The target is dephospho-CoA kinase.

Target sequence: MIIIGITGTLGAGKGTIVNLLKEKGFLHYSARDFIVETIEKEGLEVNRDSMTLIGNRLREEHSPSYIIESLYHRAKESGKNSIIESVRNPKEVEFLRQKEDFLLIAVDADIKIRYQRILQRKSSTDNVSFETFKQNEEREMQSNDVNAQNLKACIEKADIVVDNSGTIEDLKQKIEEIWKIIIKK

Starting nanobody, numbered sequentially along the chain: QVQLQESGGGLVQAGGSLRLSCAASERTSKFSLMGWFRQGPGKEREFAAAIARNGGRTYYADSVKGRFTISRDNDKNTVYLQMNSLKPDDTAVYYCAASLVAYVRPGGWDLIMSYWGQGTQVTVSS

The predicted pose of the binder on its target:
Amino acid sequence: MIIIGITGTLGAGKGTIVNLLKEKGFLHYSARDFIVETIEKEGLEVNRDSMTLIGNRLREEHSPSYIIESLYHRAKESGKNSIIESVRNPKEVEFLRQKEDFLLIAVDADIKIRYQRILQRKSSTDNVSFETFKQNEEREMQSNDVNAQNLKACIEKADIVVDNSGTIEDLKQKIEEIWKIIIKK
Amino acid sequence: QVQLQESGGGLVQAGGSLRLSCAASERTSKFSLMGWFRQGPGKEREFAAAIARNGGRTYYADSVKGRFTISRDNDKNTVYLQMNSLKPDDTAVYYCAASLVAYVRPGGWDLIMSYWGQGTQVTVSS
């Protein structure tokens, strides 16, 4: 059984990679879905505020890696090759590397392409210009924000870096290469 | 279909230099990693040098560091290996290789290279 962790930059297309790996028979365990389950068990509505509140509480009351640890145990119980998405801090990587055959994939793309993908996903009519998006990302990289620094450190620990700036066919070829690593043929 | 073709091998005296070329049938900008591997007489194939697409970062085996230089010309779809201060131990078949993803763990490079050339012989006489 192998565990694939998915990390990467905003708008890089992590969901597309997850879908292609699922076609290879991987199960998918999402940190977002885990938080949503907790929100719903507590009788709360799912929105930005409850996602932040419950996500922060779970990590503070247990550990920085608690959500990922919980997803790992679900994956281990299944006994099947599994995707854990998204891995977001170095403590989560440390945990996963101690348990099983683990492969961390960082997904990235050109900033202009990431911007266009973010615009296409949002239902809001409030469009941020490319220059504003670029300046906001640069400001976050300079801010010493703990979450941004944790994500950067996590990405730096990746075993495989996938550039998803091209076509879906380009990405499929990259997934086939990764698959060869997994099956060691 | 991607094809990689090496050239520039041959016989050279110890202390001499050779420049290997690897021409790709497709744009080299598609490959996140390109590199050179070598197989000496009676030895397993080993990593020599690699160059990443993004940032042009280079990687070298300890045995060639400081003597070999890898470079990449995307306009010519070619990767080069400049080999200086050659030693008899550098005698090997040199293979060009490429991958679509960057695998960063040491010792795993040849496991993820999907495309390989036919090889070019380098013989270093004493």

All structures and binding changes here are computed rather than measured, and reflect how a structure prediction model rates each variant's interface.

## Variant 1: Y103G

In the binder's CDR3, Y103 rests against the target's D159 and I160. Replacing it with glycine makes computed binding go down. G103 only grazes D159, and the binder's R105 stops packing there too, although its K30 gains a hydrogen bond to target Q173. The ring probably supplies surface that glycine cannot. The starting design remains the baseline.

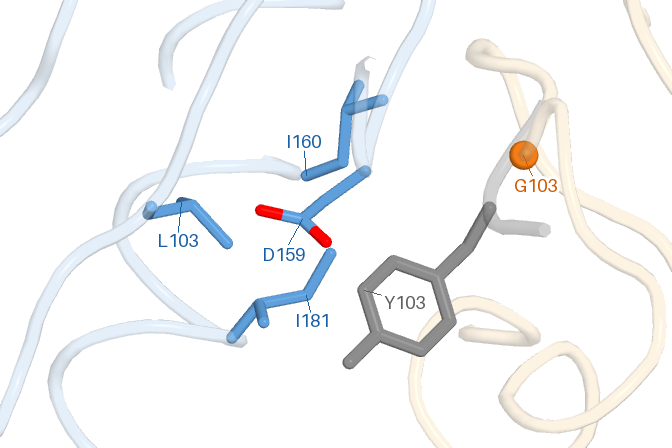
Y103G beside target D159 and I160, with the old side chain gray, the new one orange and target residues blue. These views use one predicted model apiece and draw its polar contacts as dashes; the text follows the consensus of the predictions, so the two can differ.

## Variant 2: N54R + V104R + G107E

The binder's N54 (CDR2) and G107 (CDR3) have no stable contacts, while V104 packs against target D159 and pairs with its backbone. Predicted affinity increases greatly, and this variant becomes the baseline.

R54 forms a salt bridge with target D108. R104 keeps valine's contacts and adds hydrogen bonds to the backbone of target I155, E156 and A158. E107 stays unengaged, while binder L111 now meets target K184. Long, positive side chains plausibly suit this acidic surface, but no single mutation can take the credit.

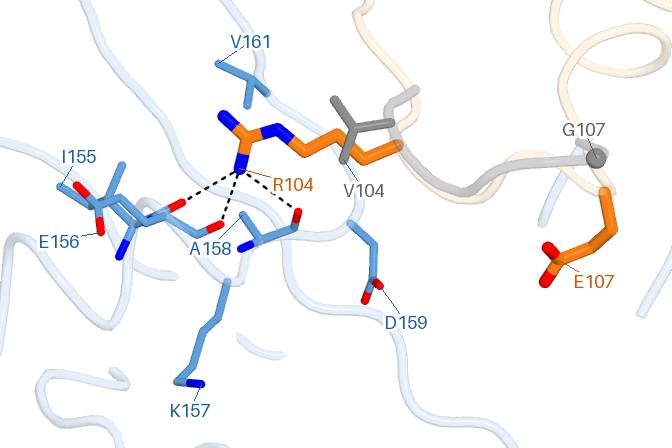
V104R and G107E, with target I155, E156, A158 and D159.

## Variant 3: K30R + S99A + Y103F

Binder K30, in CDR1, brushes target Q173, and S99 brushes E177. Y103 lies against target D159, I160 and I181. The variant ranks far lower and is dropped. The model cannot place it reliably, so there are no new contacts to explain why changes this conservative cost so much.

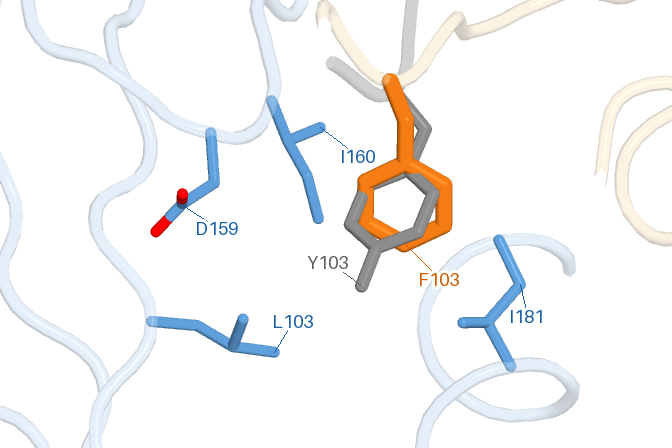
Y103F, with target D159, I160 and I181.

## Variant 4: R53N + L111F + Y115F

Binder R53 makes a salt bridge with target D163, L111 packs against K184, and Y115 just reaches E177. The modelled interaction gets weaker, so the baseline stands. N53 and F111 find no lasting partners, F115 remains marginal, and binder Y103 and R104 stop packing on target D159. Losing the charge pair is a plausible cause, though it is not isolated.

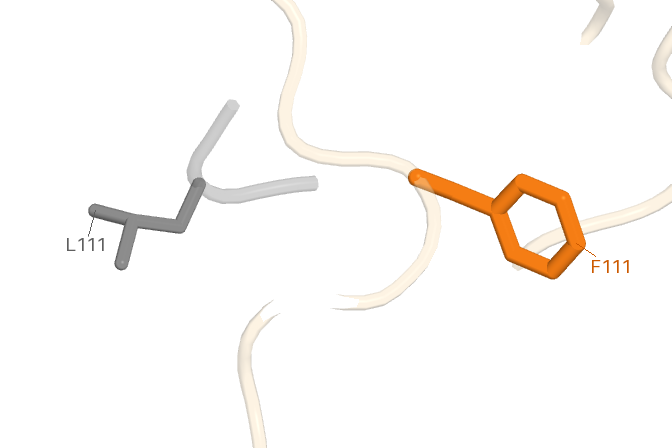
L111F, with the old binder laid onto the new pose and no target residue near enough to draw.

## Variant 5: V101L

The binder's V101 nestles among target I160, K174 and I178 and hydrogen-bonds through the backbone to E177. Computed binding goes down sharply, and valine stays.

Leucine reaches the same residues, but both it and binder L100 lose their hydrogen bonds to E177. New salt bridges from binder R54 to target D110 and D163 do not compensate. The site seems to fit valine closely, so an extra carbon may displace the loop.

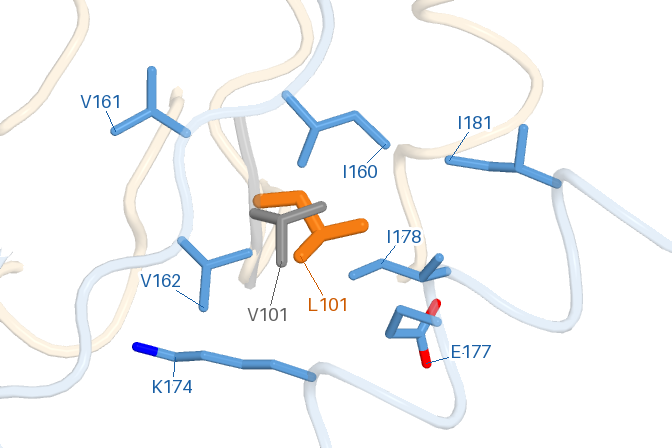
V101L among target I160, K174, E177 and I178.

## Variant 6: L100D

Binder L100 lies along the target helix bearing Q173, K174 and E177, with a backbone hydrogen bond to E177. This variant is far inferior by the score and is discarded. Aspartate gives up those contacts and puts a negative charge near E177, while binder V101 loses touch with target I160. Repulsion and lost nonpolar surface probably both contribute.

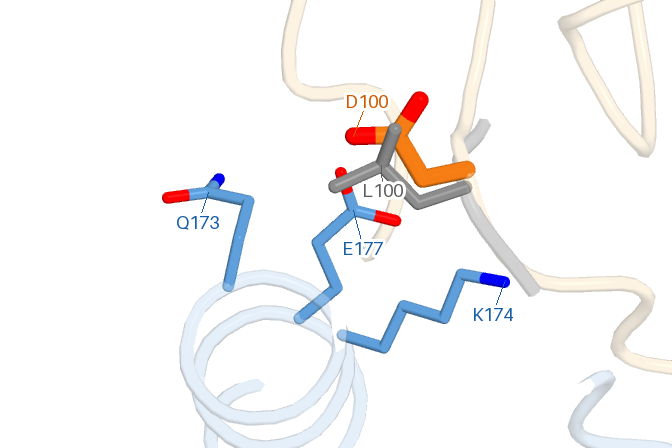
L100D beside target Q173, K174 and E177.

## Variant 7: R53G + V101H + R104D

Binder R53 pairs with target D163, V101 sits against I160, K174 and I178, and R104 bonds to the backbone from I155 to D159. Predicted affinity decreases steeply, leaving the baseline unchanged. No trustworthy pose emerges. Removing a salt bridge, crowding the valine site and bringing an acid toward D159 could each be responsible.

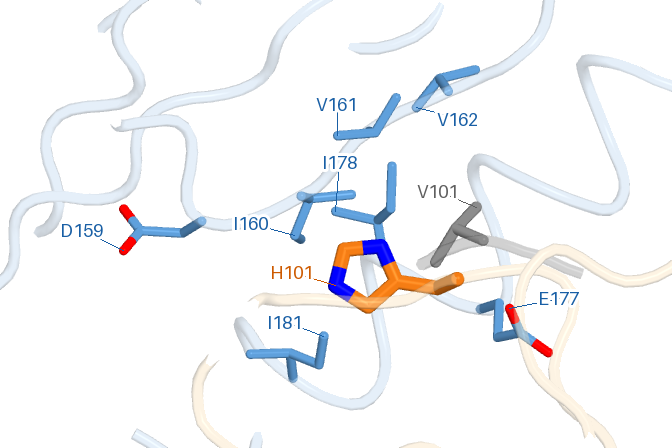
V101H near target I160 and I178, with the variant laid onto the earlier design's pose.

## Variant 8: R104F

Binder R104 hydrogen-bonds to the backbone of target I155, E156 and A158, besides packing and pairing with D159. With phenylalanine, computed binding is essentially unchanged, and arginine is retained.

F104 keeps the backbone pairing with D159 and leans on target V161, while binder Y103 stops packing on D159. Positive charge appears dispensable here, perhaps because a large ring can trade hydrogen bonds for nonpolar contact.

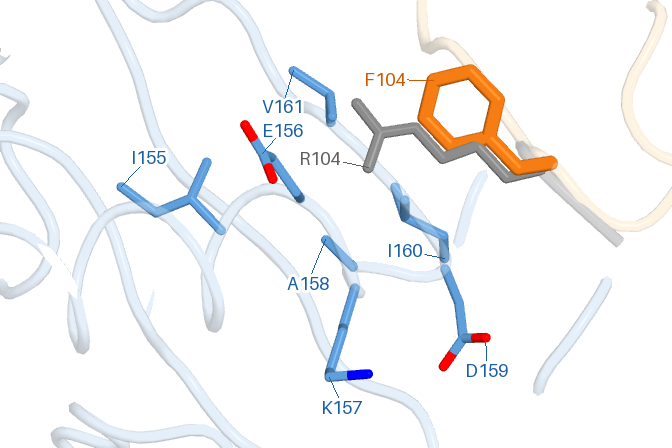
R104F, with target I155, E156, D159 and V161.

## Variant 9: R53K + Y103T + R104Y

The binder's R53 bridges to target D163, Y103 covers D159, I160 and I181, and R104 pairs with D159. The variant ranks lower and is set aside.

K53 holds no salt bridge despite its charge. T103 swaps packing for hydrogen bonds to the backbone of target A158 and D159. Y104 rests on target I155, E156 and V161 but loses the backbone pairing. Binder V101 also loses its bond to target E177, and L111 leaves K184. Any of these losses may matter.

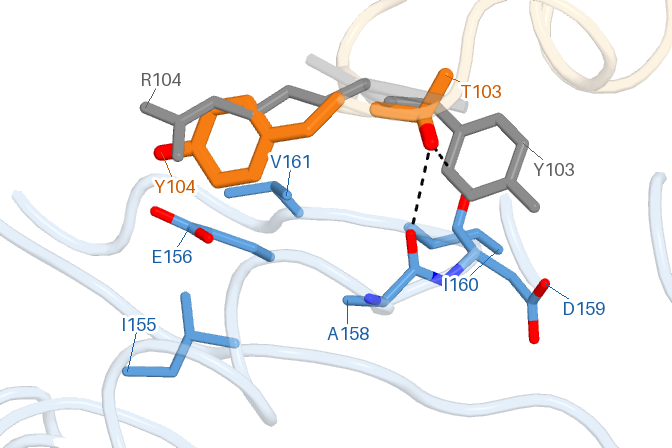
R104Y and Y103T near target I155, D159 and V161, with the old binder laid onto the new pose.

## Variant 10: D110E

The binder's own D110, in CDR3, has no persistent contact with the target. Lengthening it to glutamate makes the modelled interaction stronger, and this becomes the baseline. E110 has no steady partner either, so the contacts do not explain the gain.

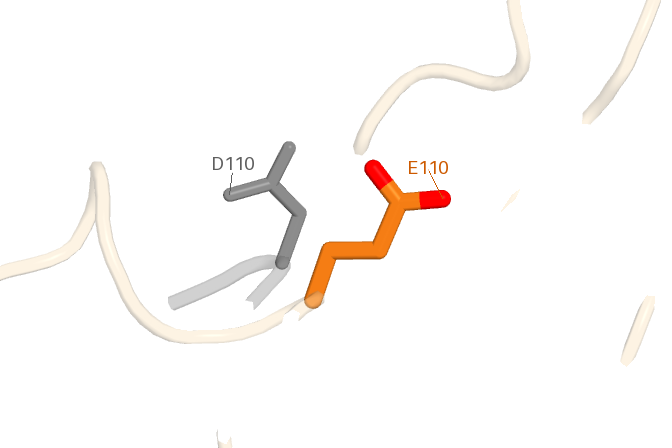
Binder D110E, with no target residue near enough to draw.

## Variant 11: R54Y + M113L

Binder R54 forms a salt bridge with target D108, and M113, in CDR3, only skims K180. Computed binding goes up, and both mutations enter the baseline.

The binder shifts its pose. Y54 packs against target T9, M141, K152 and I155, and L113 takes over the Q173, K174 and E177 surface as binder L100 withdraws from Q173 and E177. Binder R53 now pairs with target D108, R27 pairs with target D110, and S32 hydrogen-bonds to the backbone of D163. Broader packing with new charge pairs likely explains the gain, though the two mutations cannot be separated.

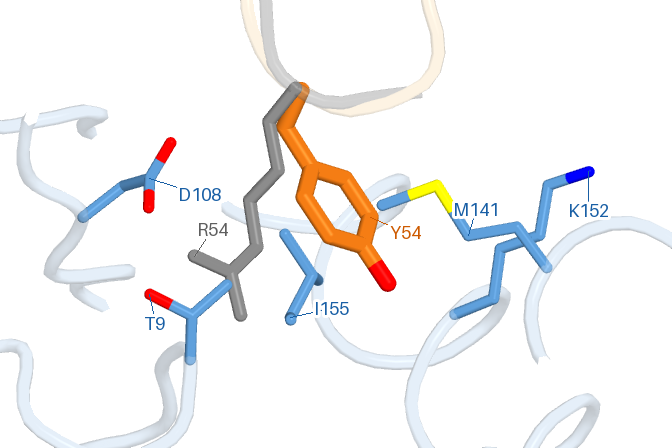
R54Y among target T9, D108, M141, K152 and I155, with the old binder laid onto the new pose.

## Variant 12: S32I + W109Y

Binder S32 (CDR1) and W109 (CDR3) both touch target V161, and S32 also bonds to the backbone of D163. Predicted affinity decreases markedly, so neither mutation is kept. I32 packs on V161 and D163 without the hydrogen bond, Y109 loses contact, and binder R27 parts from target D110. Isoleucine may be too bulky and tyrosine too short.

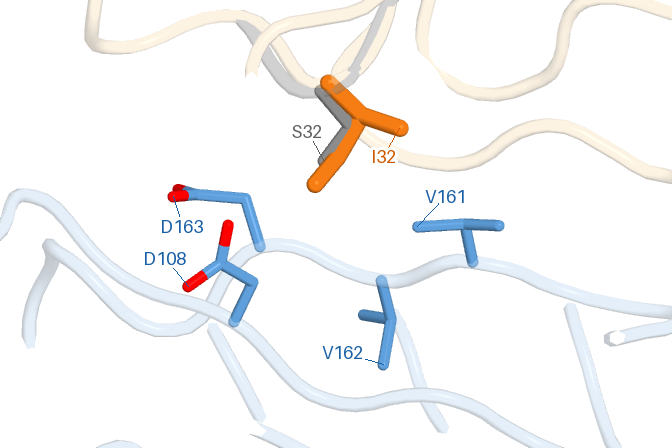
S32I beside target V161 and D163.

## Variant 13: A102S

Binder A102 pairs backbone to backbone with V161 in a target strand. The variant ranks far lower, and alanine stays.

Serine preserves the pairing, but the pose moves. Binder R27, S32 and R53 lose their respective links to target D110, D163 and D108, and new contacts from Y54, R57 and L100 do not make up for them. A hydroxyl may be hard to accommodate so close to the strand.

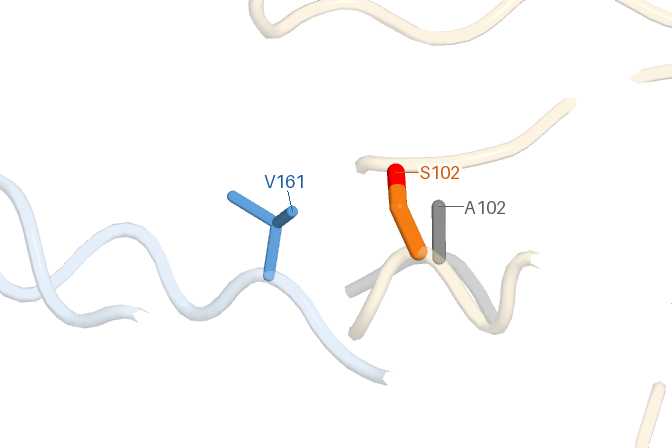
A102S beside target V161.

## Variant 14: Y54N + R104V + L113M

These mutations restore three starting residues. Binder Y54 occupies the patch around target M141 and I155, R104 pairs with D159, and L113 lies on the Q173 to E177 helix. The modelled interaction gets much weaker, and the baseline holds.

V104 keeps the D159 contacts, but N54 and M113 are unengaged. The pose shifts, returning binder L100 to target Q173 and E177 and breaking the same R27, S32 and R53 links. The replaced residues seem collectively to support the baseline's pose.

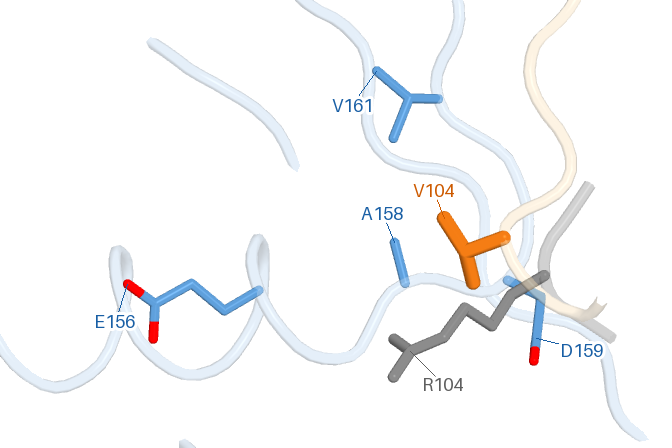
R104V, with target E156, D159 and V161.

## Variant 15: R104T

In the baseline, binder R104 packs against target D159 and pairs with its backbone. Computed binding goes down heavily, so arginine remains.

Threonine keeps both contacts and adds hydrogen bonds to the backbone of target A158 and D159. Yet the pose shifts, again breaking the R27, S32 and R53 links. Since phenylalanine was tolerated in an earlier baseline, size may matter more here than extra hydrogen bonds.

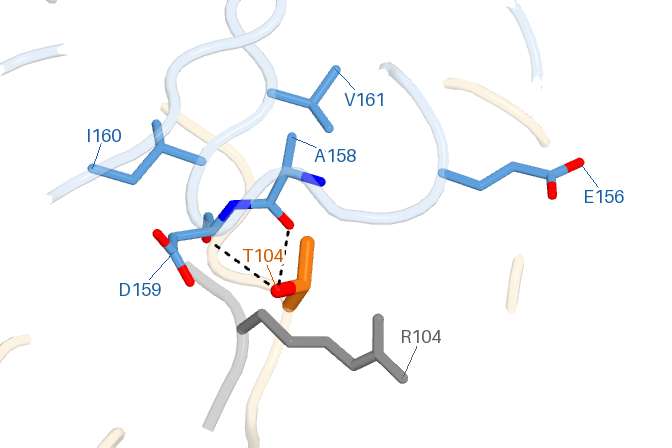
R104T beside target A158 and D159.

## Variant 16: S32K + Y103F + L113K

Binder S32 contacts target V161 and D163, Y103 covers I160 and I181, and L113 packs on Q173, K174 and E177. The variant is far inferior by the score and is not adopted. Its pose is too uncertain to interpret. Lysine may fit poorly at either site, and although Y103F also appeared in variant 3, it is never tested alone.

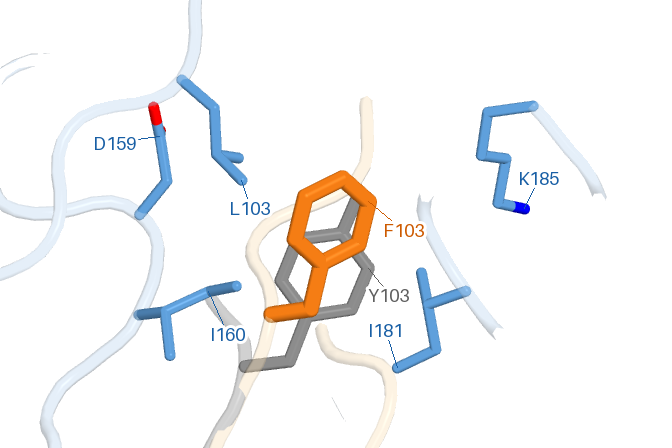
Y103F, with target D159, I160 and I181.

## What the target favors

The best design is variant 11, which carries N54Y + V104R + G107E + D110E + M113L relative to the start. It ranks far higher than the starting nanobody, and its interface is predicted with confidence.

Final sequence: QVQLQESGGGLVQAGGSLRLSCAASERTSKFSLMGWFRQGPGKEREFAAAIARYGGRTYYADSVKGRFTISRDNDKNTVYLQMNSLKPDDTAVYYCAASLVAYRRPEGWELILSYWGQGTQVTVSS

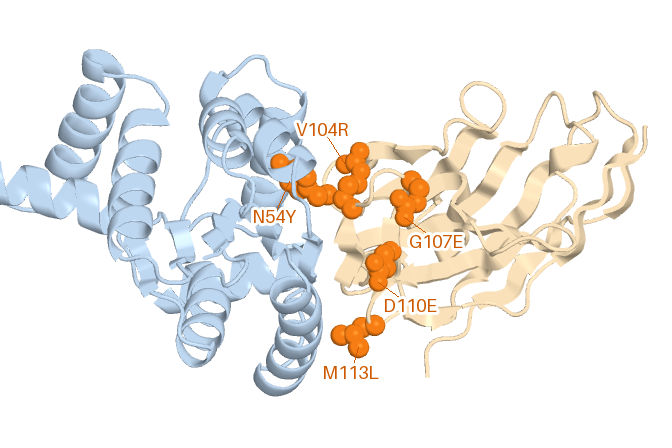
The final complex, with the target pale blue, the binder pale orange and side chains that differ from the start as orange spheres.

The predictions favor a CDR3 that runs along the target's strand, with binder L100, A102 and R104 pairing with the backbones of D163, V161 and D159. They prefer a nonpolar residue at 100, valine at 101, alanine at 102, tyrosine at 103 and a large side chain at 104. Binder Y103, I112 and L113 cover target I160, I181 and the helix around E177.

Around this core, binder R27, R53 and R57 meet the target's acidic D110, D108, D163 and E156, while Y54 fills the patch by M141 and I155. Binder S32 and W109 lie against target V161. These preferences are less certain, as none was tested alone. Glutamate at binder 110 helps for no visible reason.

The predictions argue against an acid at binder 100, even modest enlargement at 101 or 102, removal of the ring at 103, and a short side chain such as threonine at 104.